User: The target is a DUF2785 domain-containing protein from Mammaliicoccus sciuri: MLDRSFSALIIGIVVEYLEEHEQLSQDVYEKIINLSIDYMDKETDVRGYVQGTGWIHSIAHGSDLLATCVRSKYYSGDCNKVILKVIAKKLYQLNTDLSCYIDDEDERQAFIIEALLENGLTDQELSNWVSELFVSVNQTDLNQSEEAYLSYFRIRKNIKDFLKTLYFRLKFNQKYQVTQDKIEEILNKLYLELTQQGE

The starting binder is a nanobody: QVQLQESGGGLVQSGGSLRLSCAASRNVDIENYAGWYRQAPGNQRELVASINFVDLINYVDSVKGRFTISRDIAENTVYLQMNSLNPEDTAVYYCKGVDIDDSDVDYYWGKGTQVTVSS

The two are predicted to dock like this:
Amino acid sequence: MLDRSFSALIIGIVVEYLEEHEQLSQDVYEKIINLSIDYMDKETDVRGYVQGTGWIHSIAHGSDLLATCVRSKYYSGDCNKVILKVIAKKLYQLNTDLSCYIDDEDERQAFIIEALLENGLTDQELSNWVSELFVSVNQTDLNQSEEAYLSYFRIRKNIKDFLKTLYFRLKFNQKYQVTQDKIEEILNKLYLELTQQGE
Amino acid sequence: QVQLQESGGGLVQSGGSLRLSCAASRNVDIENYAGWYRQAPGNQRELVASINFVDLINYVDSVKGRFTISRDIAENTVYLQMNSLNPEDTAVYYCKGVDIDDSDVDYYWGKGTQVTVSS
Repeated sequence: MLDRSFSALIIGIVVEYLEEHEQLSQDVYEKIINLSIDYMDKETDVRGYVQGTGWIHSIAHGSDLLATCVRSKYYSGDCNKVILKVIAKKLYQLNTDLSCYIDDEDERQAFIIEALLENGLTDQELSNWVSELFVSVNQTDLNQSEEAYLSYFRIRKNIKDFLKTLYFRLKFNQKYQVTQDKIEEILNKLYLELTQQGE
Repeated sequence: QVQLQESGGGLVQSGGSLRLSCAASRNVDIENYAGWYRQAPGNQRELVASINFVDLINYVDSVKGRFTISRDIAENTVYLQMNSLNPEDTAVYYCKGVDIDDSDVDYYWGKGTQVTVSS
């Protein structure tokens, strides 16, 4: 995990350098973006800072790398759907002890969304994807086990934190009103559920 | 028009196997979510197995290791392979899917297929 995370960090820096200096080829780019998608799809270590070890941050480094790949002049919109699916998969990812993201991974994942929007993802497409994020976790049988119970709340926390971060980034850019409205609708429904509807 | 159609139920001896199928109409997005539920007489409907858009699979504890959910996206069909059946598995089995519109998530149920496991 530390080696993979460090490699993702270094590869991201190298891609930016090579492109800035007109030294990144199409063939190398295609290998890097495919490996970046595969890394994010398979990475399960959601830890940020670990006392005594330092920064692991595997998902944050993978997110930065993927955002860099999306910003490249070589990026085609053909990967939008698979990248969105991988981001959603990582929001559902917990550690084996059921811990969730706590070290700004939501902010790094939001960089990918911003890059996608700059490179052809539409407001409506993003709004549709946002509407999908809670579907599966809302089907959780909370009485099945303590693990199901905890996973429900931890995955919801990952998604809520991500949506709050995304919301304000879109709001500060004063763009993408359809997605902003969808996020408001979702978060308001969650608020109403929590405030106990009477009595 | 039926949105989800289950098949493959029937009578089987304890220890036997059945494979349930759920054919979904094209507006039902089984890639996003598909679930198998069951209801025995006098009981509430309970989740048996589910699979979501990120391929996360869940099973109720009583069927882990015996049942397998799968799906064929090209055929828009969801399956439940049920092995080592016992009488406690006797129930009507229902398929659940979703239709996701840009504004709403709608859930659809099949009409169910009876599974009966004799001793």

How does it sit?

Model: Its three CDR loops lie against a mostly helical surface. In CDR1, Glu31 forms a salt bridge with target Lys85. In CDR2, Phe53, Val54 and Leu56 cover target Ala88, Lys89 and Tyr92. CDR3 reaches target Val135, Gln139 and Lys182.

Numbering is sequential along each chain, not an antibody scheme. Swaps always name binder residues, and their contact partners belong to the target. All structures and binding effects here are computed, and none has been tested experimentally.

User: Should V54Y, V98W and D102S go into the affinity-maturation round?

Model: Val54 rests on target Ala88 and Lys89, Val98 grazes Val135, and Asp102 brushes Gln124, Asn128 and Lys182. No, the variant is predicted to undermine binding severely. No reliable pose emerges; two large aromatics may be too much for the original fit.

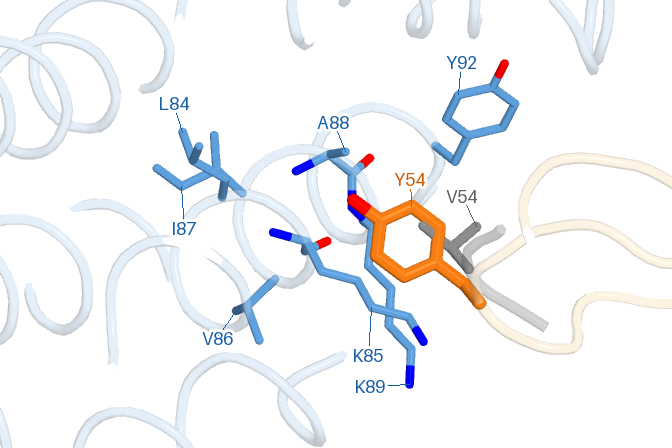
V54Y overlaid on the earlier pose near target Ala88 and Lys89, with the old side chain gray, the new orange and the target blue. The close-ups each come from a single predicted structure, whose polar contacts are dashed; only those that persist from model to model count as bonds in the text.

User: Do L56Y, D102V and Y107N disrupt association?

Model: Leu56 lies against target Tyr92, Asp102 makes only glancing contacts, and Tyr107 hydrogen-bonds to Gln139. No, predicted association is about the same. Tyr56 adds contact with Ile155, but Asn107 hardly reaches Gln139 and binder Asn52 loses its bond to Ser136. These may cancel, and the starting sequence remains the working design.

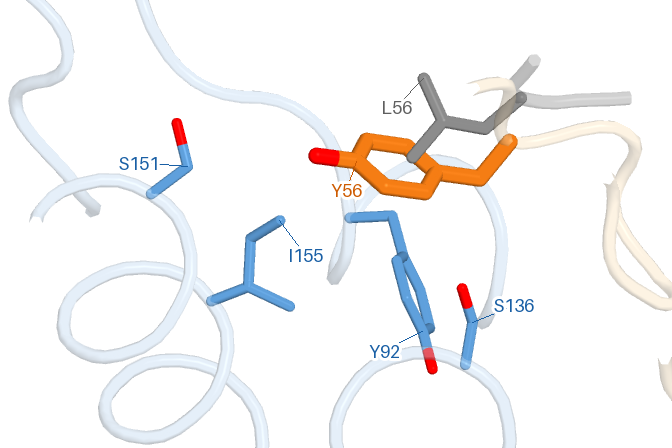
L56Y beside target Tyr92 and Ile155.

User: Would N52L, V54D and Y107E count as affinity-maturing?

Model: Asn52 hydrogen-bonds to target Ser136, Val54 covers Ala88 and Lys89, and Tyr107 bonds to Gln139. No, predicted affinity erodes sharply, with no dependable pose. Leucine's side chain cannot hydrogen-bond, and aspartate puts charge on a greasy patch; either could contribute.

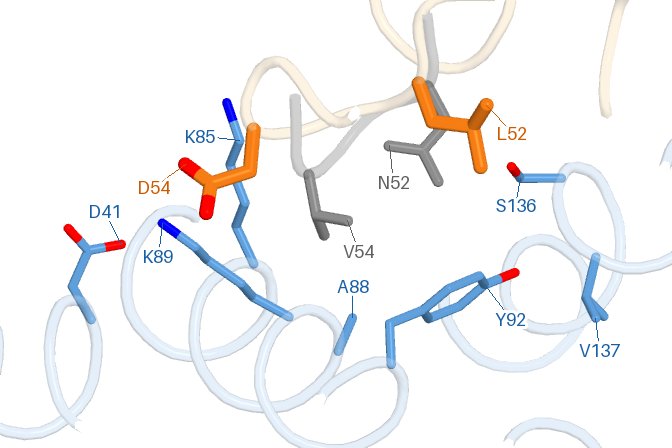
N52L and V54D overlaid on the earlier pose near target Ser136, Ala88 and Lys89.

User: Is binding worse or better with Y33L, N52S and Y107F?

Model: Tyr33 leans on target Ser136 and Gln139, the hydrogen-bond partners of Asn52 and Tyr107 respectively. Predicted binding is worse, and the pose is uncertain. Shrinking two side chains and removing a hydroxyl from the third plausibly weakens this whole cluster.

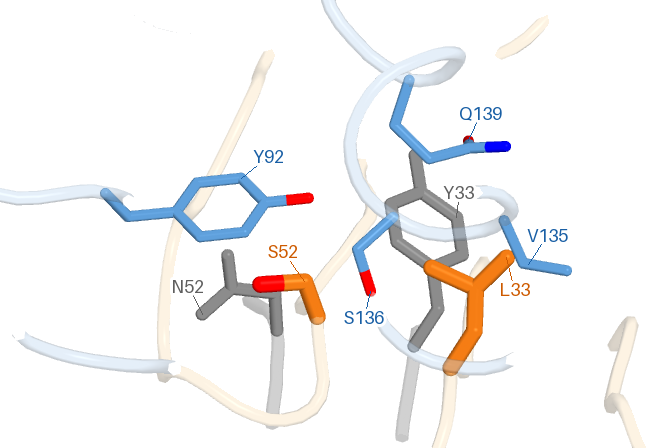
Y33L and N52S near target Ser136 and Gln139.

User: With Y33W, D102N and D104E, is binding tightened or loosened?

Model: Tyr33 sits on target Ser136 and Gln139, Asp102 is peripheral, and Asp104 has no steady partner. Tightened, by the look of the model, so this becomes the working design. Trp33 also covers Val135, and the longer Glu104 forms a salt bridge with Lys182, despite nearby Glu185. Binder Ser103 gains hydrogen bonds to Gln124 and Ser127. Broader packing and better polar pairing probably share the credit.

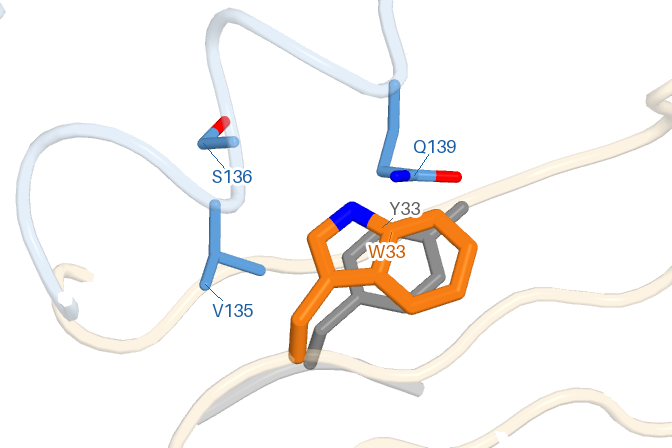
Y33W beside target Val135, Ser136 and Gln139.

User: Do F53Y, V54P and Y59P belong in the maturation round?

Model: Phe53 nestles among target Ala88, Glu132 and Leu133, Val54 touches Ala88, Lys89 and Tyr92, and Tyr59 skims Gln144. No, predicted binding suffers badly, and no convincing pose appears. Two prolines could distort CDR2, and the added hydroxyl may suit a largely nonpolar site poorly.

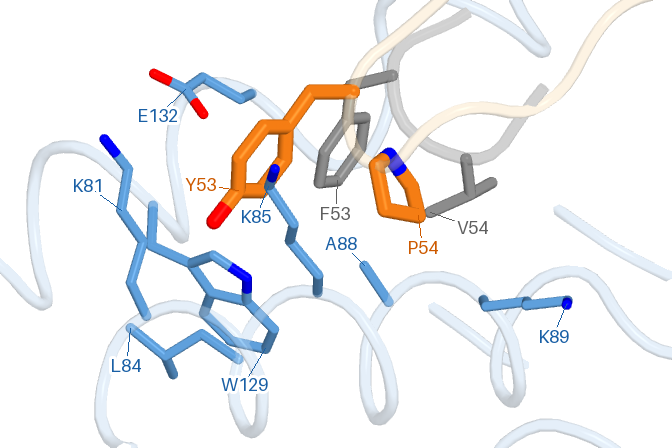
F53Y and V54P near target Ala88, Lys89 and Glu132.

User: Do V28I, I100V, E104D and V105E disrupt association?

Model: Val28 has no steady partner, Ile100 contacts target Ser131 and Glu132, Glu104 pairs with Lys182, and Val105 covers Val135. Yes, association is predicted to weaken. Asp104 bonds to Asn138 instead, positions 28, 100 and 105 make no lasting contact, and binder Glu31 loses Lys85. Giving up the Lys182 bridge and placing charge beside nonpolar Val135 may unseat CDR3.

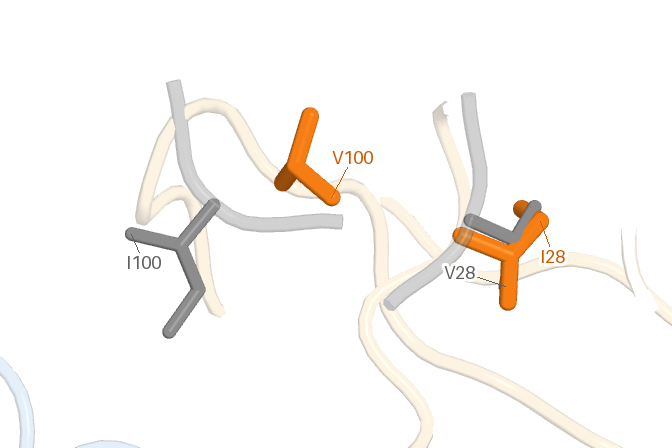
I100V and V28I, with the old binder overlaid on the new pose.

User: Would E31D, N52Y and F53N mature affinity?

Model: Glu31 pairs with target Lys85, Asn52 bonds to Ser136, and Phe53 sits against Ala88, Glu132 and Leu133. No, computed affinity drops steeply, without a trustworthy pose. A shorter acid, a bulky ring at 52 and a lost ring at 53 probably disturb several anchors together.

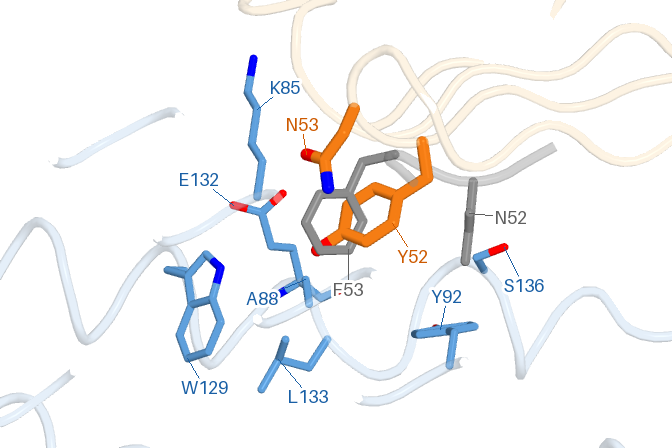
F53N and N52Y near target Ala88, Leu133 and Ser136.

User: Is binding worse or better with W33T, V54Y and I100N?

Model: Trp33 spans target Val135, Ser136 and Gln139, Val54 lies on the Ala88 patch, and Ile100 meets Ser131 and Glu132. Worse, in the prediction. The pose shifts, with Tyr54 reaching Trp129 and Leu133 while binder Phe53 loses Ala88 and Leu133. Asn100 bonds to Ser131's backbone, but Thr33 scarcely touches its neighbors. The tyrosine seems to displace useful packing.

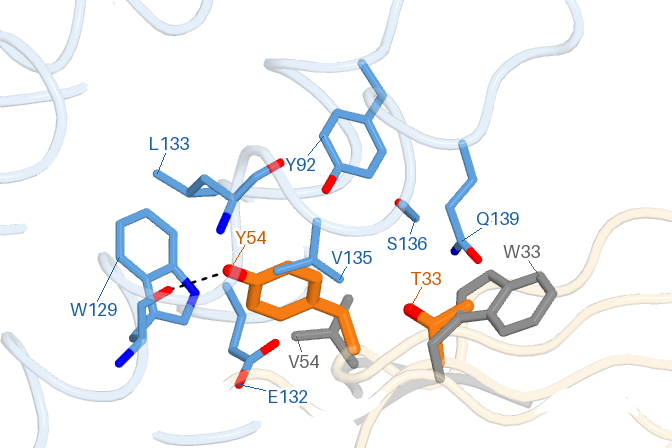
V54Y and W33T near target Trp129, Leu133 and Gln139, with the old binder overlaid.

User: Do V98I, D99T, I100V and V105P tighten or loosen binding?

Model: Val98 and Val105 touch target Val135, Ile100 contacts Ser131 and Glu132, and Asp99 has no regular partner. They are predicted to tighten it, and all four enter the working design. Ile98, Val100 and Pro105 gather around Val135, with Ile98 also reaching Gln139, though binder Tyr107 loses its bond there. Nonpolar packing and a stiffer loop may help. I100V also appeared in a weaker variant, so context evidently matters.

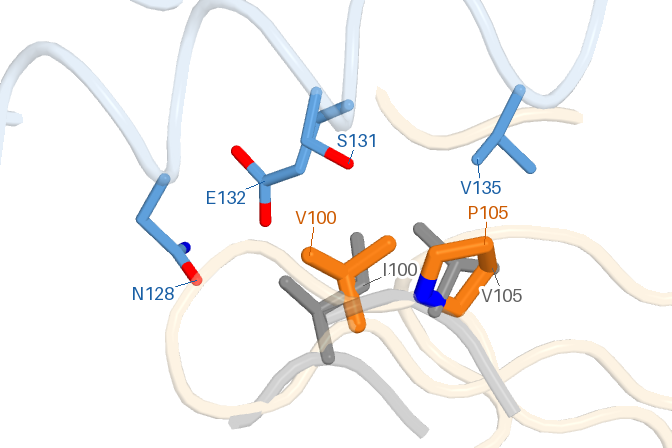
I100V and V105P beside target Glu132 and Val135.

User: Should L56D, S103D, P105Y and Y107N go forward for maturation?

Model: Leu56 rests on target Tyr92, Pro105 on Val135, and Tyr107 grazes Gln139. Ser103 now bonds to Gln124, Ser127, Asn128, Ser131 and Lys182, partly through its backbone. No, modeled binding is far weaker. Asp56 leaves Tyr92, Tyr105 leaves Val135, and Asp103 ends up near like-charged Glu185 without the serine's hydrogen bonds. Lost anchoring and repulsion are likely causes.

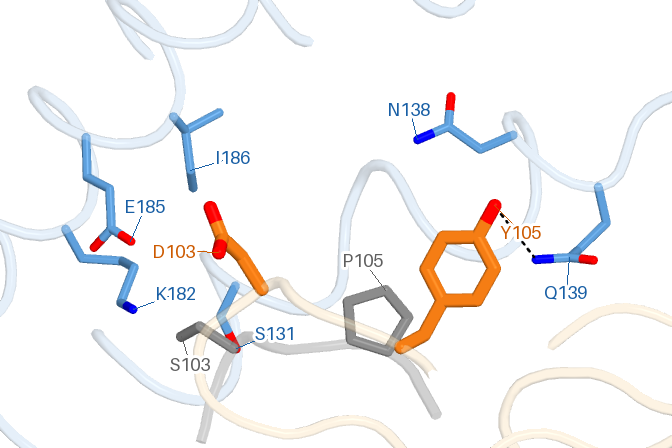
S103D and P105Y near target Glu185 and Gln139, with the old binder overlaid.

User: Do N32S, A34V and V54I disrupt association?

Model: Asn32 bonds to target Glu132, Ala34 has no stable contact, and Val54 covers Ala88, Lys89 and Tyr92. No, modeled association is essentially unaffected, and the working design stays. Ser32 preserves the bond, and Ile54 keeps the patch while adding Lys85. Both seem to do their predecessors' jobs.

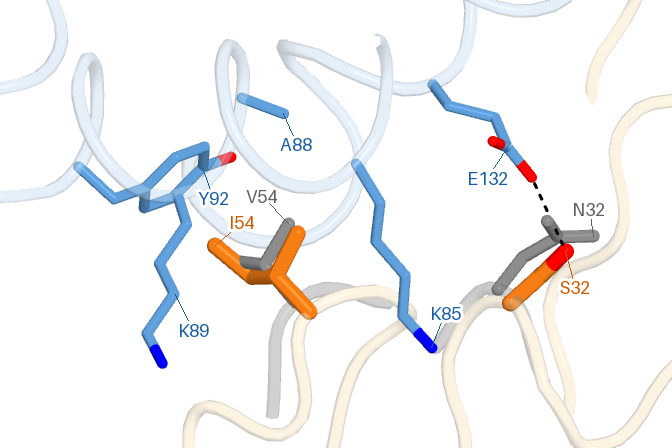
V54I and N32S beside target Ala88, Lys89 and Glu132.

User: Are F53L, V100P and S103Q affinity-maturing?

Model: Phe53 contacts target Ala88, Glu132 and Leu133, Val100 touches Glu132 and Val135, and Ser103 holds the hydrogen-bond network around Ser127. No, expected affinity falls greatly. The binder shifts, Leu53 moves to Tyr92, Pro100 and Gln103 lose contact, and binder Glu104 parts from Lys182. Anchors in two loops apparently give way together.

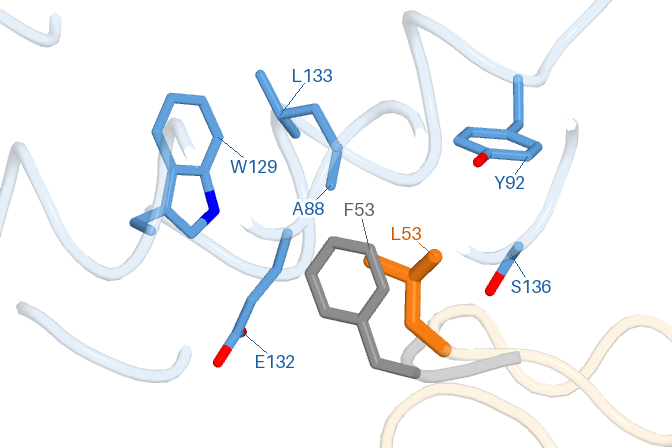
F53L near target Ala88, Tyr92 and Leu133.

User: Is binding worse or better with N32K, F53L and S103P?

Model: Asn32 and Phe53 both touch target Glu132, while Ser103 bonds around Ser127. Much worse, as modeled, with a shifted pose. Lys32 lies against Glu132 without forming a salt bridge, Leu53 keeps only Glu132, and Pro103 just brushes Lys189. Proline lacks both the hydroxyl and the backbone NH, which probably helps dismantle the network.

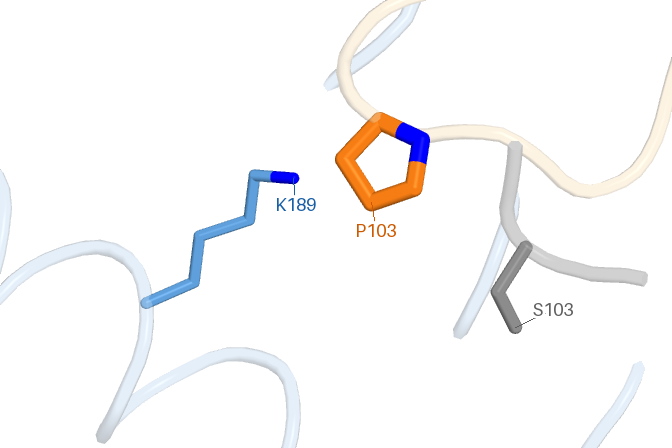
S103P near target Lys189, with the old binder overlaid.

User: With N32S, L56V and Y107E, is binding tightened or loosened?

Model: Asn32 bonds to target Glu132, Leu56 meets Tyr92, and Tyr107 hardly touches Gln139. Tightened, the prediction suggests, making this the working design. The new residues keep those partners, while binder Trp33 regains Val135 and Phe53 gains Trp129. Smaller neighbors may let these rings settle, but the contacts don't single out a cause, and N32S was also in a neutral variant.

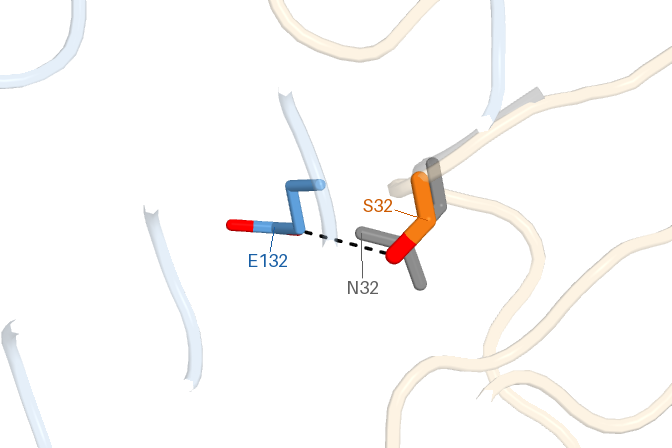
N32S beside target Glu132.

User: Should V54D, V100Y, S103L and P105K join the maturation round?

Model: Val54 touches target Lys85, Ala88 and Lys89, Val100 meets Glu132, Ser103 keeps its network, and Pro105 skims Ser131 and Val135. No, predicted binding is heavily undermined, with no credible pose. Leucine cannot replace serine's hydroxyl, and despite nearby lysines, position 54 seems to need nonpolar contact more than negative charge.

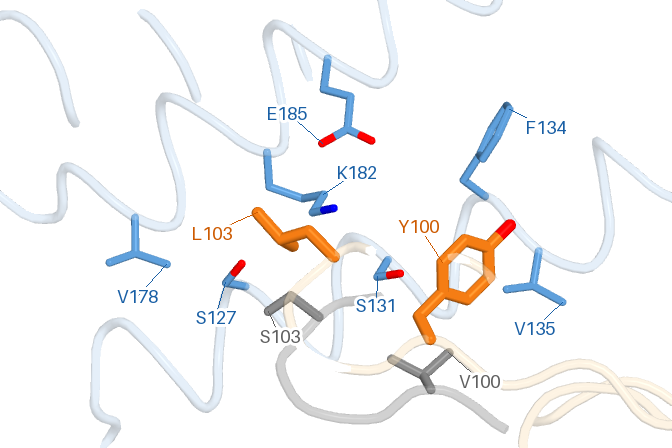
S103L and V100Y overlaid on the earlier pose near target Ser127, Ser131 and Val135.

User: Do S32G, K96L and I98V disrupt association?

Model: Ser32 bonds to target Glu132, Lys96 bonds to Gln139, and Ile98 contacts Val135 and Gln139. No, predicted association hardly changes, so the working design stands. Both bonds go and Val98 keeps only Val135, but binder Glu107 now bonds to Gln139 and Glu31 pairs with Lys81, perhaps compensating.

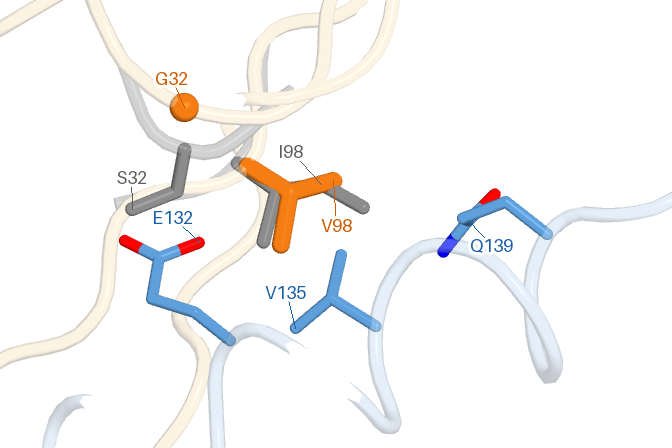
I98V and S32G near target Val135, Gln139 and Glu132.

User: Would N52Q, V54Y and V100A be considered affinity-maturing?

Model: Asn52 bonds to target Ser136, Val54 sits on Lys85, Ala88 and Lys89, and Val100 touches Glu132. No, predicted affinity erodes substantially. Gln52 reaches Thr140 and Ser136's backbone, and Tyr54 keeps its patch, but the pose shifts. Ala100 loses contact, and binder Trp33 leaves Val135 and Ser136. The larger CDR2 residues may lever the binder out of place.

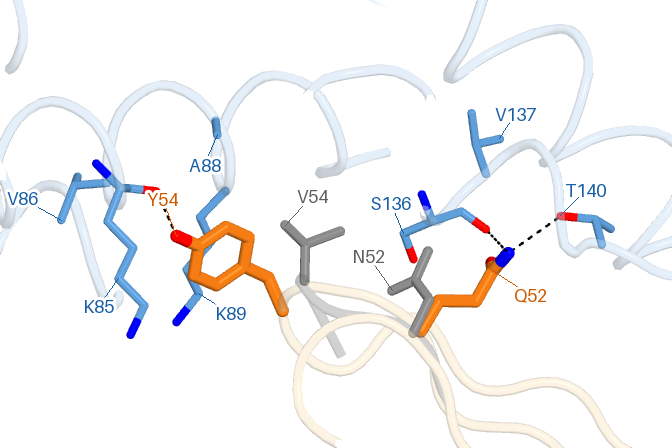
V54Y and N52Q near target Lys85, Ser136 and Thr140, with the old binder overlaid.

User: Which design comes out best?

Model: The working design, carrying N32S, Y33W, L56V, V98I, D99T, I100V, D102N, D104E, V105P and Y107E: QVQLQESGGGLVQSGGSLRLSCAASRNVDIESWAGWYRQAPGNQRELVASINFVDVINYVDSVKGRFTISRDIAENTVYLQMNSLNPEDTAVYYCKGITVDNSEPDEYWGKGTQVTVSS

Its predicted binding is far better than the start's, with moderate confidence in the interface.

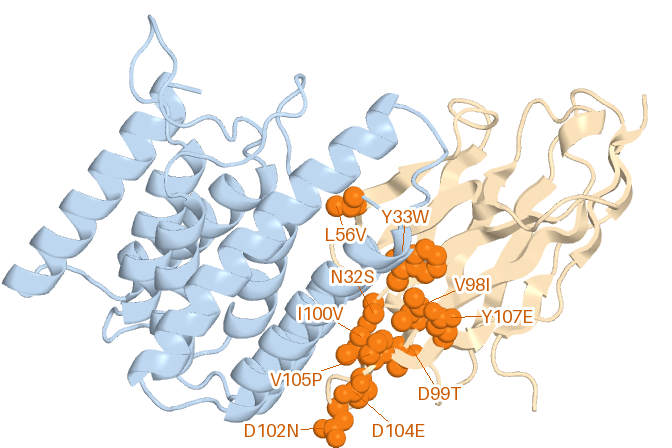
The final complex, with the target pale blue, the binder pale orange and changed side chains as orange spheres.

User: What does this target want from a binder?

Model: The predictions favor Phe53 against target Ala88, Trp129 and Leu133, flanked by short Asn52 bonding to Ser136 and compact, nonpolar valine or isoleucine at 54. Position 56 suits an uncharged side chain packing on Tyr92. Around target Val135 and Gln139, they favor broad Trp33 and modest aliphatic residues at 98 and 100. Small, polar Ser103 secures the region around target Ser127, while Glu31 and Glu104 reach Lys85 and Lys182.

Binder positions 32, 96, 102 and 107 look more forgiving. The predictions argue against replacing Asn52, Phe53 or Ser103, shrinking 33, putting tyrosine, proline or aspartate at 54, or adding charge at 105. Since swaps always come in groups, each of these preferences is an inference.